Substitutions in a minibinder against EthD

The target, ethyl tert-butyl ether degradation protein EthD from Sphingomonadales: MAKLIVYYPRHEGHKFDRDYYKGTHMDVVNDAWGPHGLTGADVSWPYDDSQPFACLVALNFGSQDEIDAALGSPGTPGVLADVARFTDIEPAIYRTA

The starting 63-residue minibinder: MSEEEFERVFAKHFRRALRMYLKMVREPVGDPEEIEEIIEEFEEHFKEFFRERYGPEFEEEEE

Co-folded model of the target and the binder:
């Protein structure tokens, strides 16, 4: 059981389209990484404007090997390309065990 | 959107996406030729996706 955490550090004046992220972007993610063991996504929104991230998602995989396969897959460029459709923030990752 | 504007938008998003890919997905590679091949492969998949989702409406050609 392993998680790939993707988080979006806020900056002044940033854009983040929550509806697009929850809908279309998650479809892109599931299409790209579902074949590689992605079983779920837990999206978290900031409690208030003092929080450091505009969004944080925990992507659930069965193992670190599955995360490696997903990130290295042909679908990953498309996932990264889609980021511009909902935010100007550059995402970061944090891998958990 | 004009062709020049499309190219500018593409270049901006491509640089960001490629940077994330190289940092998060690929280990550093010392061979410049191998690095170029990695970038070309990424660009091909990026272009396909970007064109599908961001591309302007194409005028349809008539038979």
């Amino acid at each position: 059981m392993a998680k790939l955490i993707v988080y979006y550090p806020r900056h002044e004046g940033h854009k983040f389209d929550r509806d697009y992220y929850k809908g279309t972007h998650m479809d892109v993610v599931n299409d790209a990484w579902g074949p590689h063991g992605l079983t779920g996504a837990d999206v978290s929104w900031p409690y208030d404007d003092s929080q450091p991230f505009a969004c944080l998602v925990a992507l659930n995989f069965g193992s670190q090997d599955e995360i490696d396969a997903a990130l290295g897959s042909p679908g990953t460029p498309g996932v990264l390309a889609d980021v511009a459709r909902f935010t100007d923030i550059e995402p970061a990752i944090y891998r958990t065990a | 959107m004009s062709e020049e504007e499309f190219e500018r938008v593409f270049a901006k998003h491509f640089r960001r996406a490629l940077r994330m890919y190289l940092k998060m997905v690929r280990e550093p590679v010392g061979d410049p030729e191998e690095i170029e091949e990695i970038i070309e492969e990424f660009e091909e998949h990026f272009k396909e996706f970007f064109r599908e989702r961001y591309g302007p409406e194409f005028e349809e050609e008539e038979e």

The site combined a nonpolar stretch of the target (Leu71, Pro77, Leu80, Ala81, Ala84, Pro91 and Ile93) with charged residues such as Asp82, Arg85 and Glu90. The binder met it with two helices, the first presenting Arg16, Arg19, Met20, Tyr21 and Met24, the second Phe42, Phe46, Phe49 and Tyr54. All structures and binding outcomes here were computed, not measured.

Each candidate added substitutions to the baseline, meaning the best binder so far.

With R16K and P28L engineered into the starting binder, the target was predicted to find it a far looser partner. Binder Arg16 had hydrogen-bonded to the backbone of target Asp88 and Ile89, while binder Pro28 had no stable contact. Lysine offers fewer hydrogen-bond donors than arginine, but the candidate could not be placed reliably, leaving the cause open.

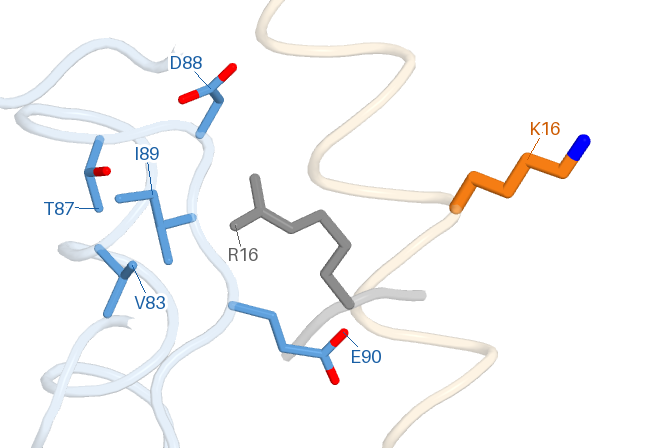
R16K overlaid on the earlier pose near target Asp88, Ile89 and Glu90, with the old side chain gray, the new one orange and target residues blue. Dashes in these pictures mark polar contacts in a single prediction; the discussion ignores those that don't recur across predictions.

E3R and Y54F, when placed in the baseline, shifted predicted binding very unfavorably. Binder Glu3 had made no lasting contact, and binder Tyr54 had rested against target Arg85. No trustworthy complex emerged to show whether the charge reversal or the missing hydroxyl mattered.

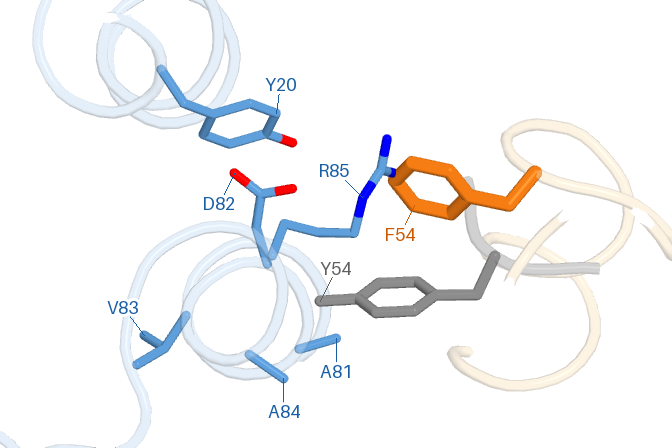
Y54F overlaid on the earlier pose near target Ala84 and Arg85.

Once F49A and Y54F were introduced, the design became a tighter binder in the model. Binder Phe49 had lain against target Val28, Gly78, Ala81 and Asp82, whereas alanine only grazed Gly78 and Ala81. However, binder Phe54 reached target Ala84 as well as Arg85, binder Phe46 gained target Leu80, and binder Arg53 settled against target Asp82 and Arg85. Removing a bulky ring may have let the second helix seat better. This became the baseline.

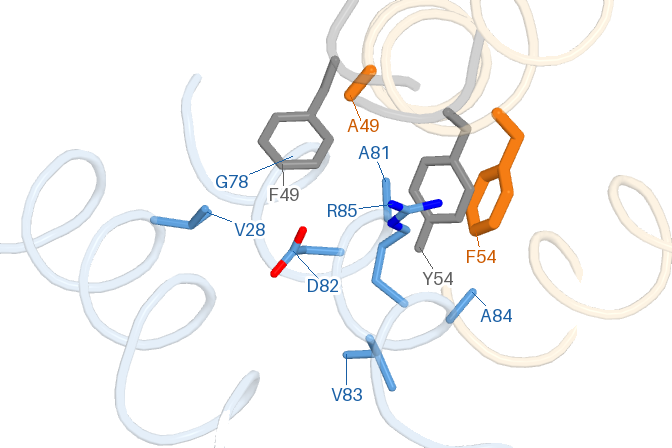
F49A and Y54F with target Gly78, Ala81, Ala84 and Arg85.

For the R26M and F42Y candidate, the computed verdict was strongly detrimental. Binder Arg26 had no regular partner, but binder Phe42 had covered target Pro77 and Leu80. A hydroxyl may be costly on that nonpolar patch, though no dependable structure supported the idea.

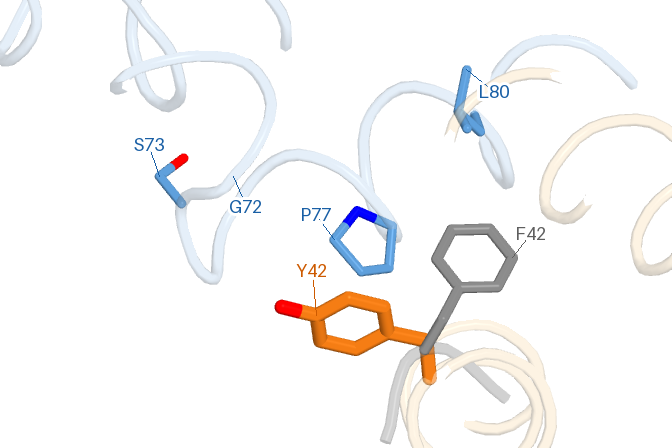
F42Y overlaid on the earlier pose near target Pro77 and Leu80.

Predicted affinity following E27N and P28L turned out higher. Neither position, at the end of the binder's first helix, had engaged the target consistently. Now Asn27 brushed target Asp68 and Arg95, and Leu28 leaned on target Asp68, although binder Ala17 lost target Leu80. Extending the interface or removing a negative charge near that aspartate may have helped. Both substitutions were kept.

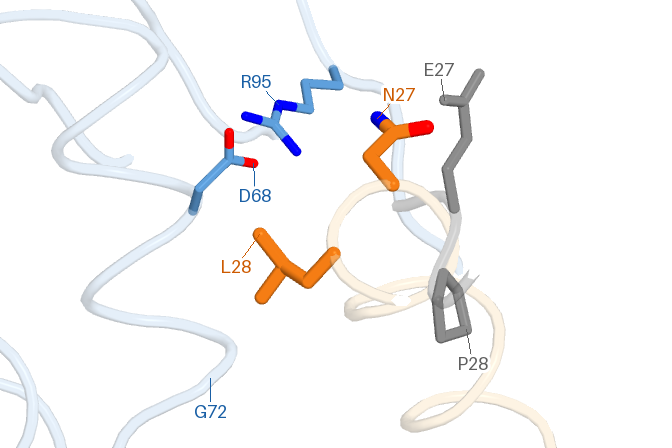
E27N and P28L near target Asp68 and Arg95, with the old binder overlaid on the new pose.

With F50L and R53K built in, the target was expected to find the binder a looser partner. Binder Lys53 kept the salt bridge to target Asp82 and hydrogen-bonded through backbone to target Arg85, but no longer nestled against it. Binder Leu50 lost a faint contact with target Ala84. The smaller side chains may have covered the surface less well.

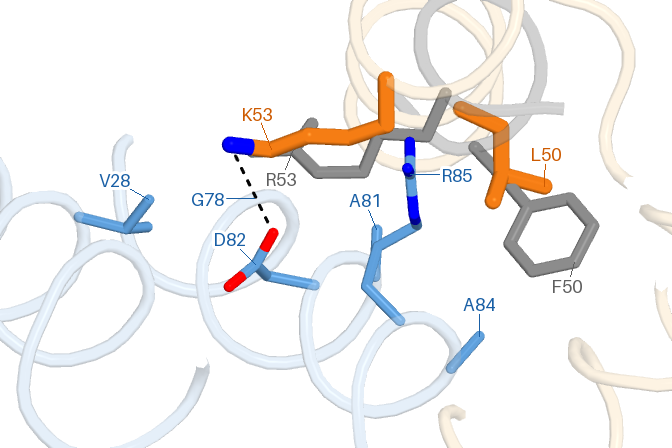
F50L and R53K with target Ala81, Asp82, Ala84 and Arg85.

M24R, N27Y, A49W and E63V, added to the baseline, shifted modelled binding sharply for the worse, and the binder's placement became uncertain. Its Met24 had sat among target Leu71, Leu80 and Ile93, probably a poor home for a charge. Binder positions 27 and 49 also gained bulk where contact had been light, while 63 lay in an unengaged loop.

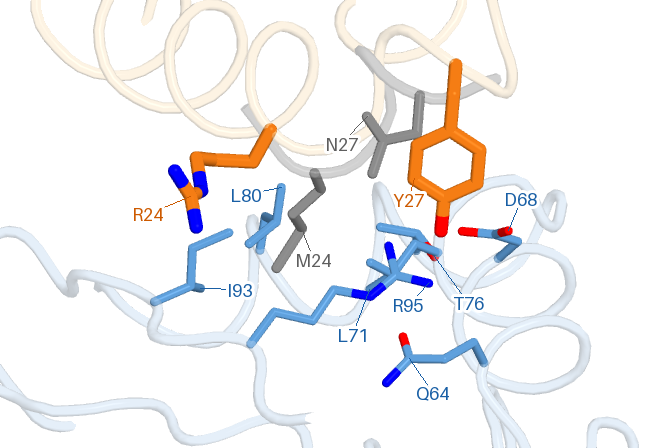
M24R and N27Y overlaid on the earlier pose near target Asp68, Leu71, Leu80 and Ile93.

Once H13Q and M20L were introduced, the binder was predicted to hold more tightly. Its Gln13 met target Ala84 as histidine had. Binder Leu20 kept target Pro91 and exchanged Leu80 for Ile93, and binder Arg16 gained target Glu90. Branched leucine may fit this nonpolar spot better, though its effect was not isolated. The pair was carried forward.

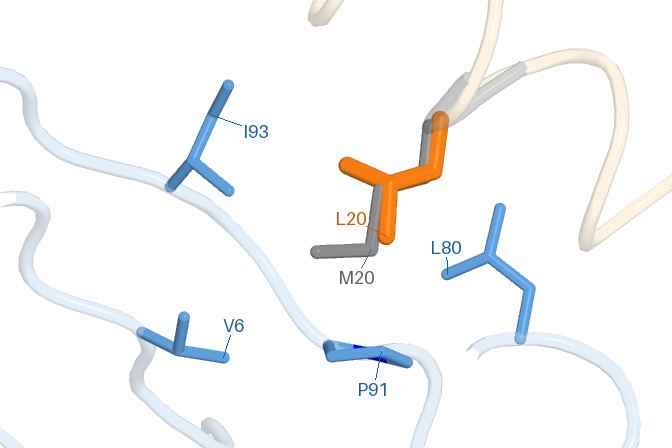
M20L with target Leu80, Pro91 and Ile93.

The candidate with R19H, K23V, M24W and F46I was computed to be highly detrimental, and yielded no credible complex. Binder Arg19 had formed a salt bridge with target Glu90, and binder Lys23 had skimmed target Ile93. Binder Met24 and Phe46 had both adjoined target Leu80. A lost charge pair, an oversized tryptophan and a missing ring were all plausible causes.

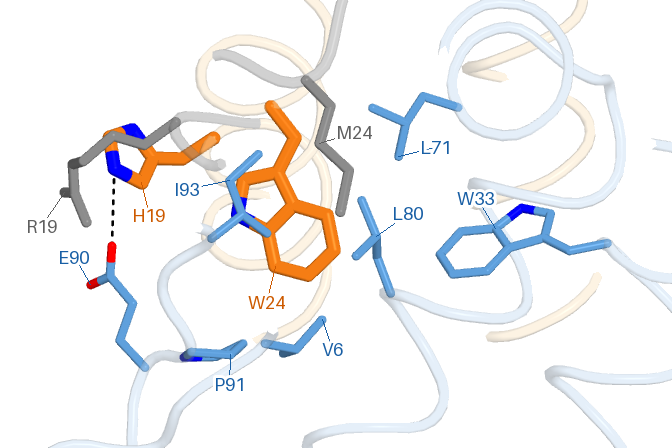
M24W and R19H with target Leu71, Leu80, Glu90 and Ile93.

Modelled affinity following R16Q and F42W turned out lower. Binder Gln16 lost the hydrogen bond to the backbone of target Asp88 and scarcely reached Glu90. Binder Trp42 still covered target Pro77 and Leu80, but other contacts shifted, with binder Tyr21 losing target Leu80 and binder Leu28 losing target Asp68. Gains at target Leu71 and Pro74 apparently did not compensate.

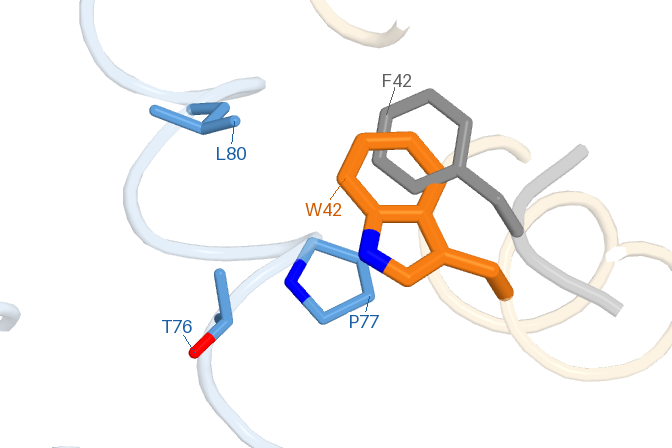
F42W with target Thr76, Pro77 and Leu80.

With V9F, R16K and E37R engineered in, the target was predicted to find a tighter partner, which became the baseline. Binder Lys16 preserved the bond to the backbone of target Asp88 and the contact with Glu90. Binder Phe9 just reached target Ala84, and binder Arg37 had no stable partner, so the contacts explained little. Both substitutions of the first candidate had now been accepted in other company, a reminder that context matters.

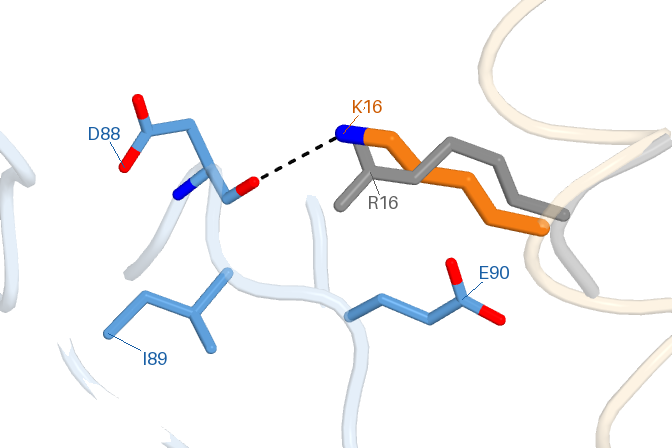
R16K with target Asp88, Ile89 and Glu90.

F46I and F54Y, when placed in the baseline, shifted computed binding very unfavorably, with no reliable arrangement to inspect. Binder Phe46 had covered target Leu80 and Ala81, and binder Phe54 target Ala84 and Arg85. Isoleucine may lack the ring's reach, consistent with the earlier F46I candidate, but the restored hydroxyl could also have contributed.

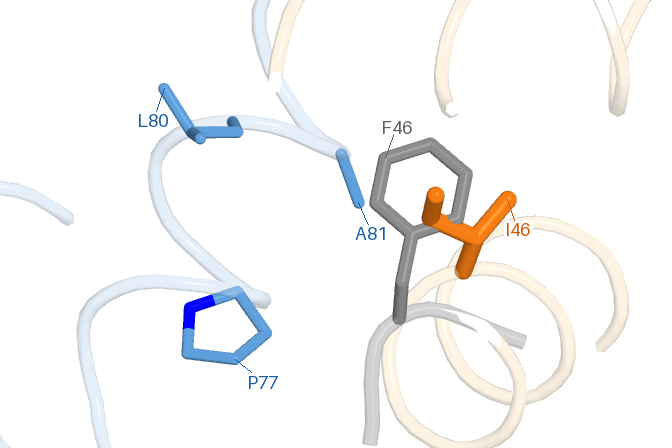
F46I overlaid on the earlier pose near target Pro77, Leu80 and Ala81.

Once L20G and M24Q were introduced, the design became a far weaker binder in the model, with no clear docking position. Binder Leu20 and Met24 had together covered target Leu71, Leu80, Pro91 and Ile93. Glycine removes a side chain and destabilizes helices, and glutamine is polar, so the pair probably undermined this hydrophobic cluster.

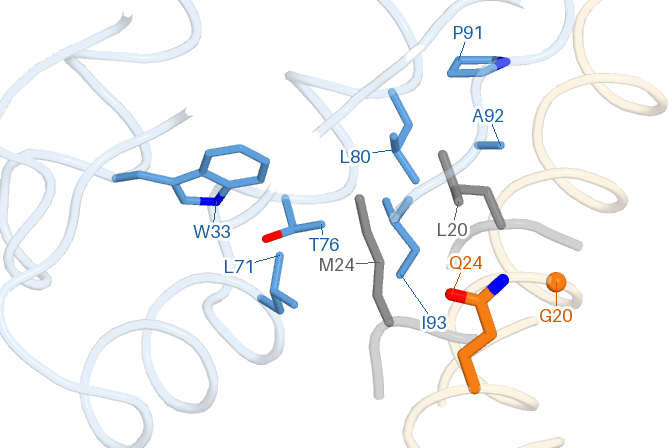
L20G and M24Q overlaid on the earlier pose near target Leu71, Leu80, Pro91 and Ile93.

For L28E and R53E, the predicted verdict was detrimental. Binder Glu28 let go of target Asp68. Binder Glu53 gained a hydrogen bond to target Tyr20, but set a negative charge beside target Asp82 where a salt bridge had been. Repulsion from both aspartates was a reasonable inference.

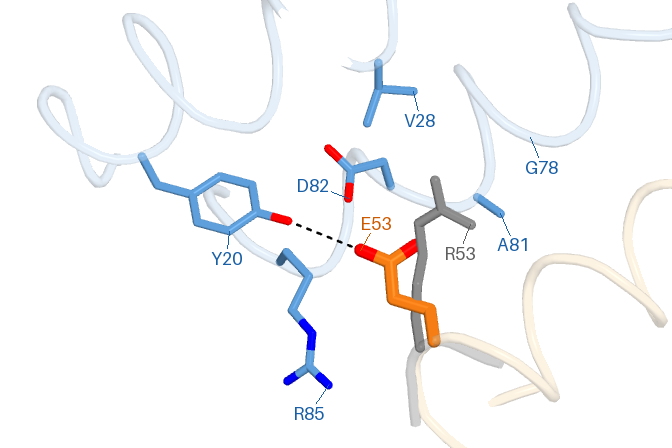
R53E with target Tyr20, Asp82 and Arg85.

Computed affinity following K23E, E40R, H45A and R51F turned out higher, and all four entered the baseline. Binder Glu23 lay more fully against target Ile93 than lysine had, and binder Ala45 retained the contact with target Pro77. Binder positions 40 and 51 remained unengaged. These small differences did not clearly account for the gain.

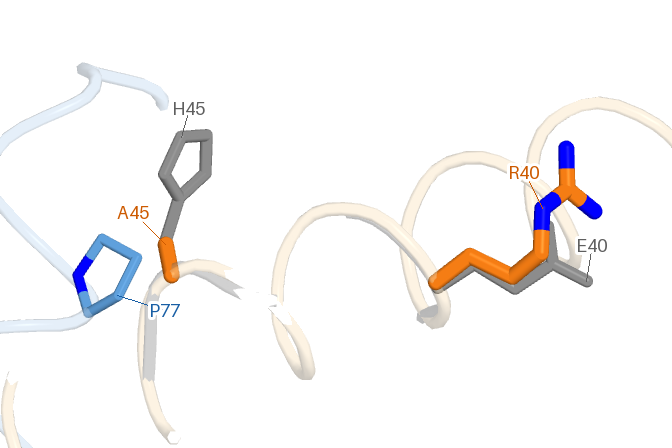
H45A and E40R with target Pro77.

With Y21H and F42I built in, the target was expected to find the binder a much looser partner. Binder Tyr21 had contacted target Thr76 and Leu80, and binder Phe42 target Pro77 and Leu80. Smaller replacements may have left that leucine poorly covered, although the complex was too uncertain to tell.

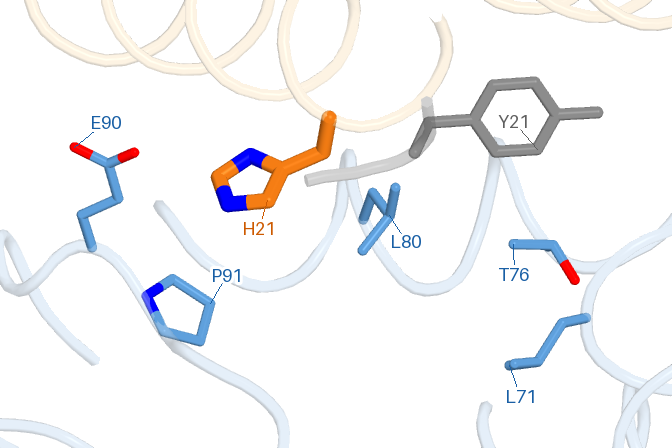
Y21H overlaid on the earlier pose near target Thr76 and Leu80.

F9Y, K16G, L28K and F50Y, added to the baseline, shifted predicted binding steeply downward. Binder Gly16 lost the hydrogen bond to target Asp88 and may have loosened the first helix. Binder Lys28 gained a bond to the backbone of target Asp68, and both new tyrosines made only glancing contacts. Glycine was the likeliest cause, though it was not tested alone.

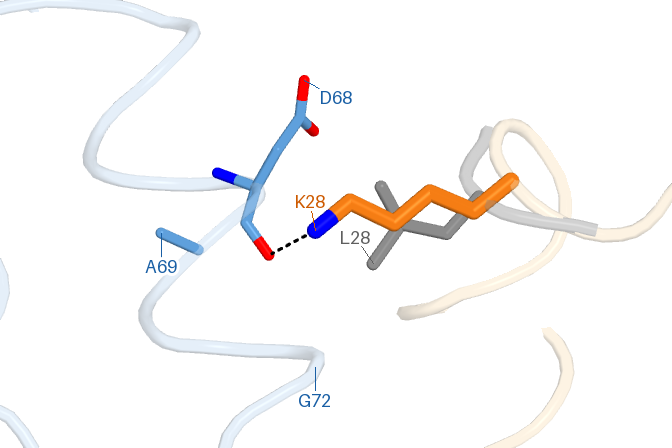
L28K with target Asp68, Ala69 and Gly72.

The best design overall was the baseline completed by K23E, E40R, H45A and R51F, which also carried V9F, H13Q, R16K, M20L, E27N, P28L, E37R, F49A and Y54F. It had a confidently modelled interface and was predicted to bind far better than the start.

Its sequence: MSEEEFERFFAKQFRKALRLYLEMVRNLVGDPEEIERIIREFEEAFKEAFFERFGPEFEEEEE

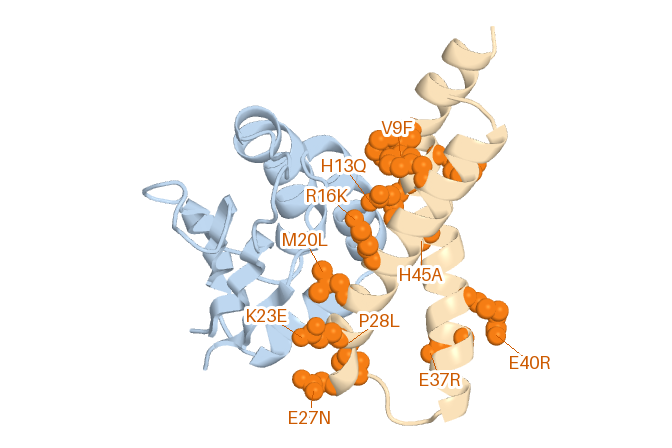
The final complex, with the target pale blue, the binder pale orange and side chains that differ from the start as orange spheres.

The predictions favored a binder that covered target Leu80 and its nonpolar surroundings, using aromatic Tyr21, Phe42 and Phe46 alongside aliphatic Leu20 and Met24. Around that center, they favored positive binder side chains: lysine or arginine at 16 for the backbone of target Asp88, Arg19 for target Glu90, and Arg53 for target Asp82. They also preferred a small residue at binder position 49 paired with Phe54, and binder Asn27 with Leu28 beside target Asp68.

Because substitutions always came in groups, each preference remained an inference. On that footing, the predictions argued against binders with glycine at 16 or 20, polar or oversized residues at 24, replacements for the rings at 21, 42 and 46, or negative charges at 28 and 53, facing the target's aspartates.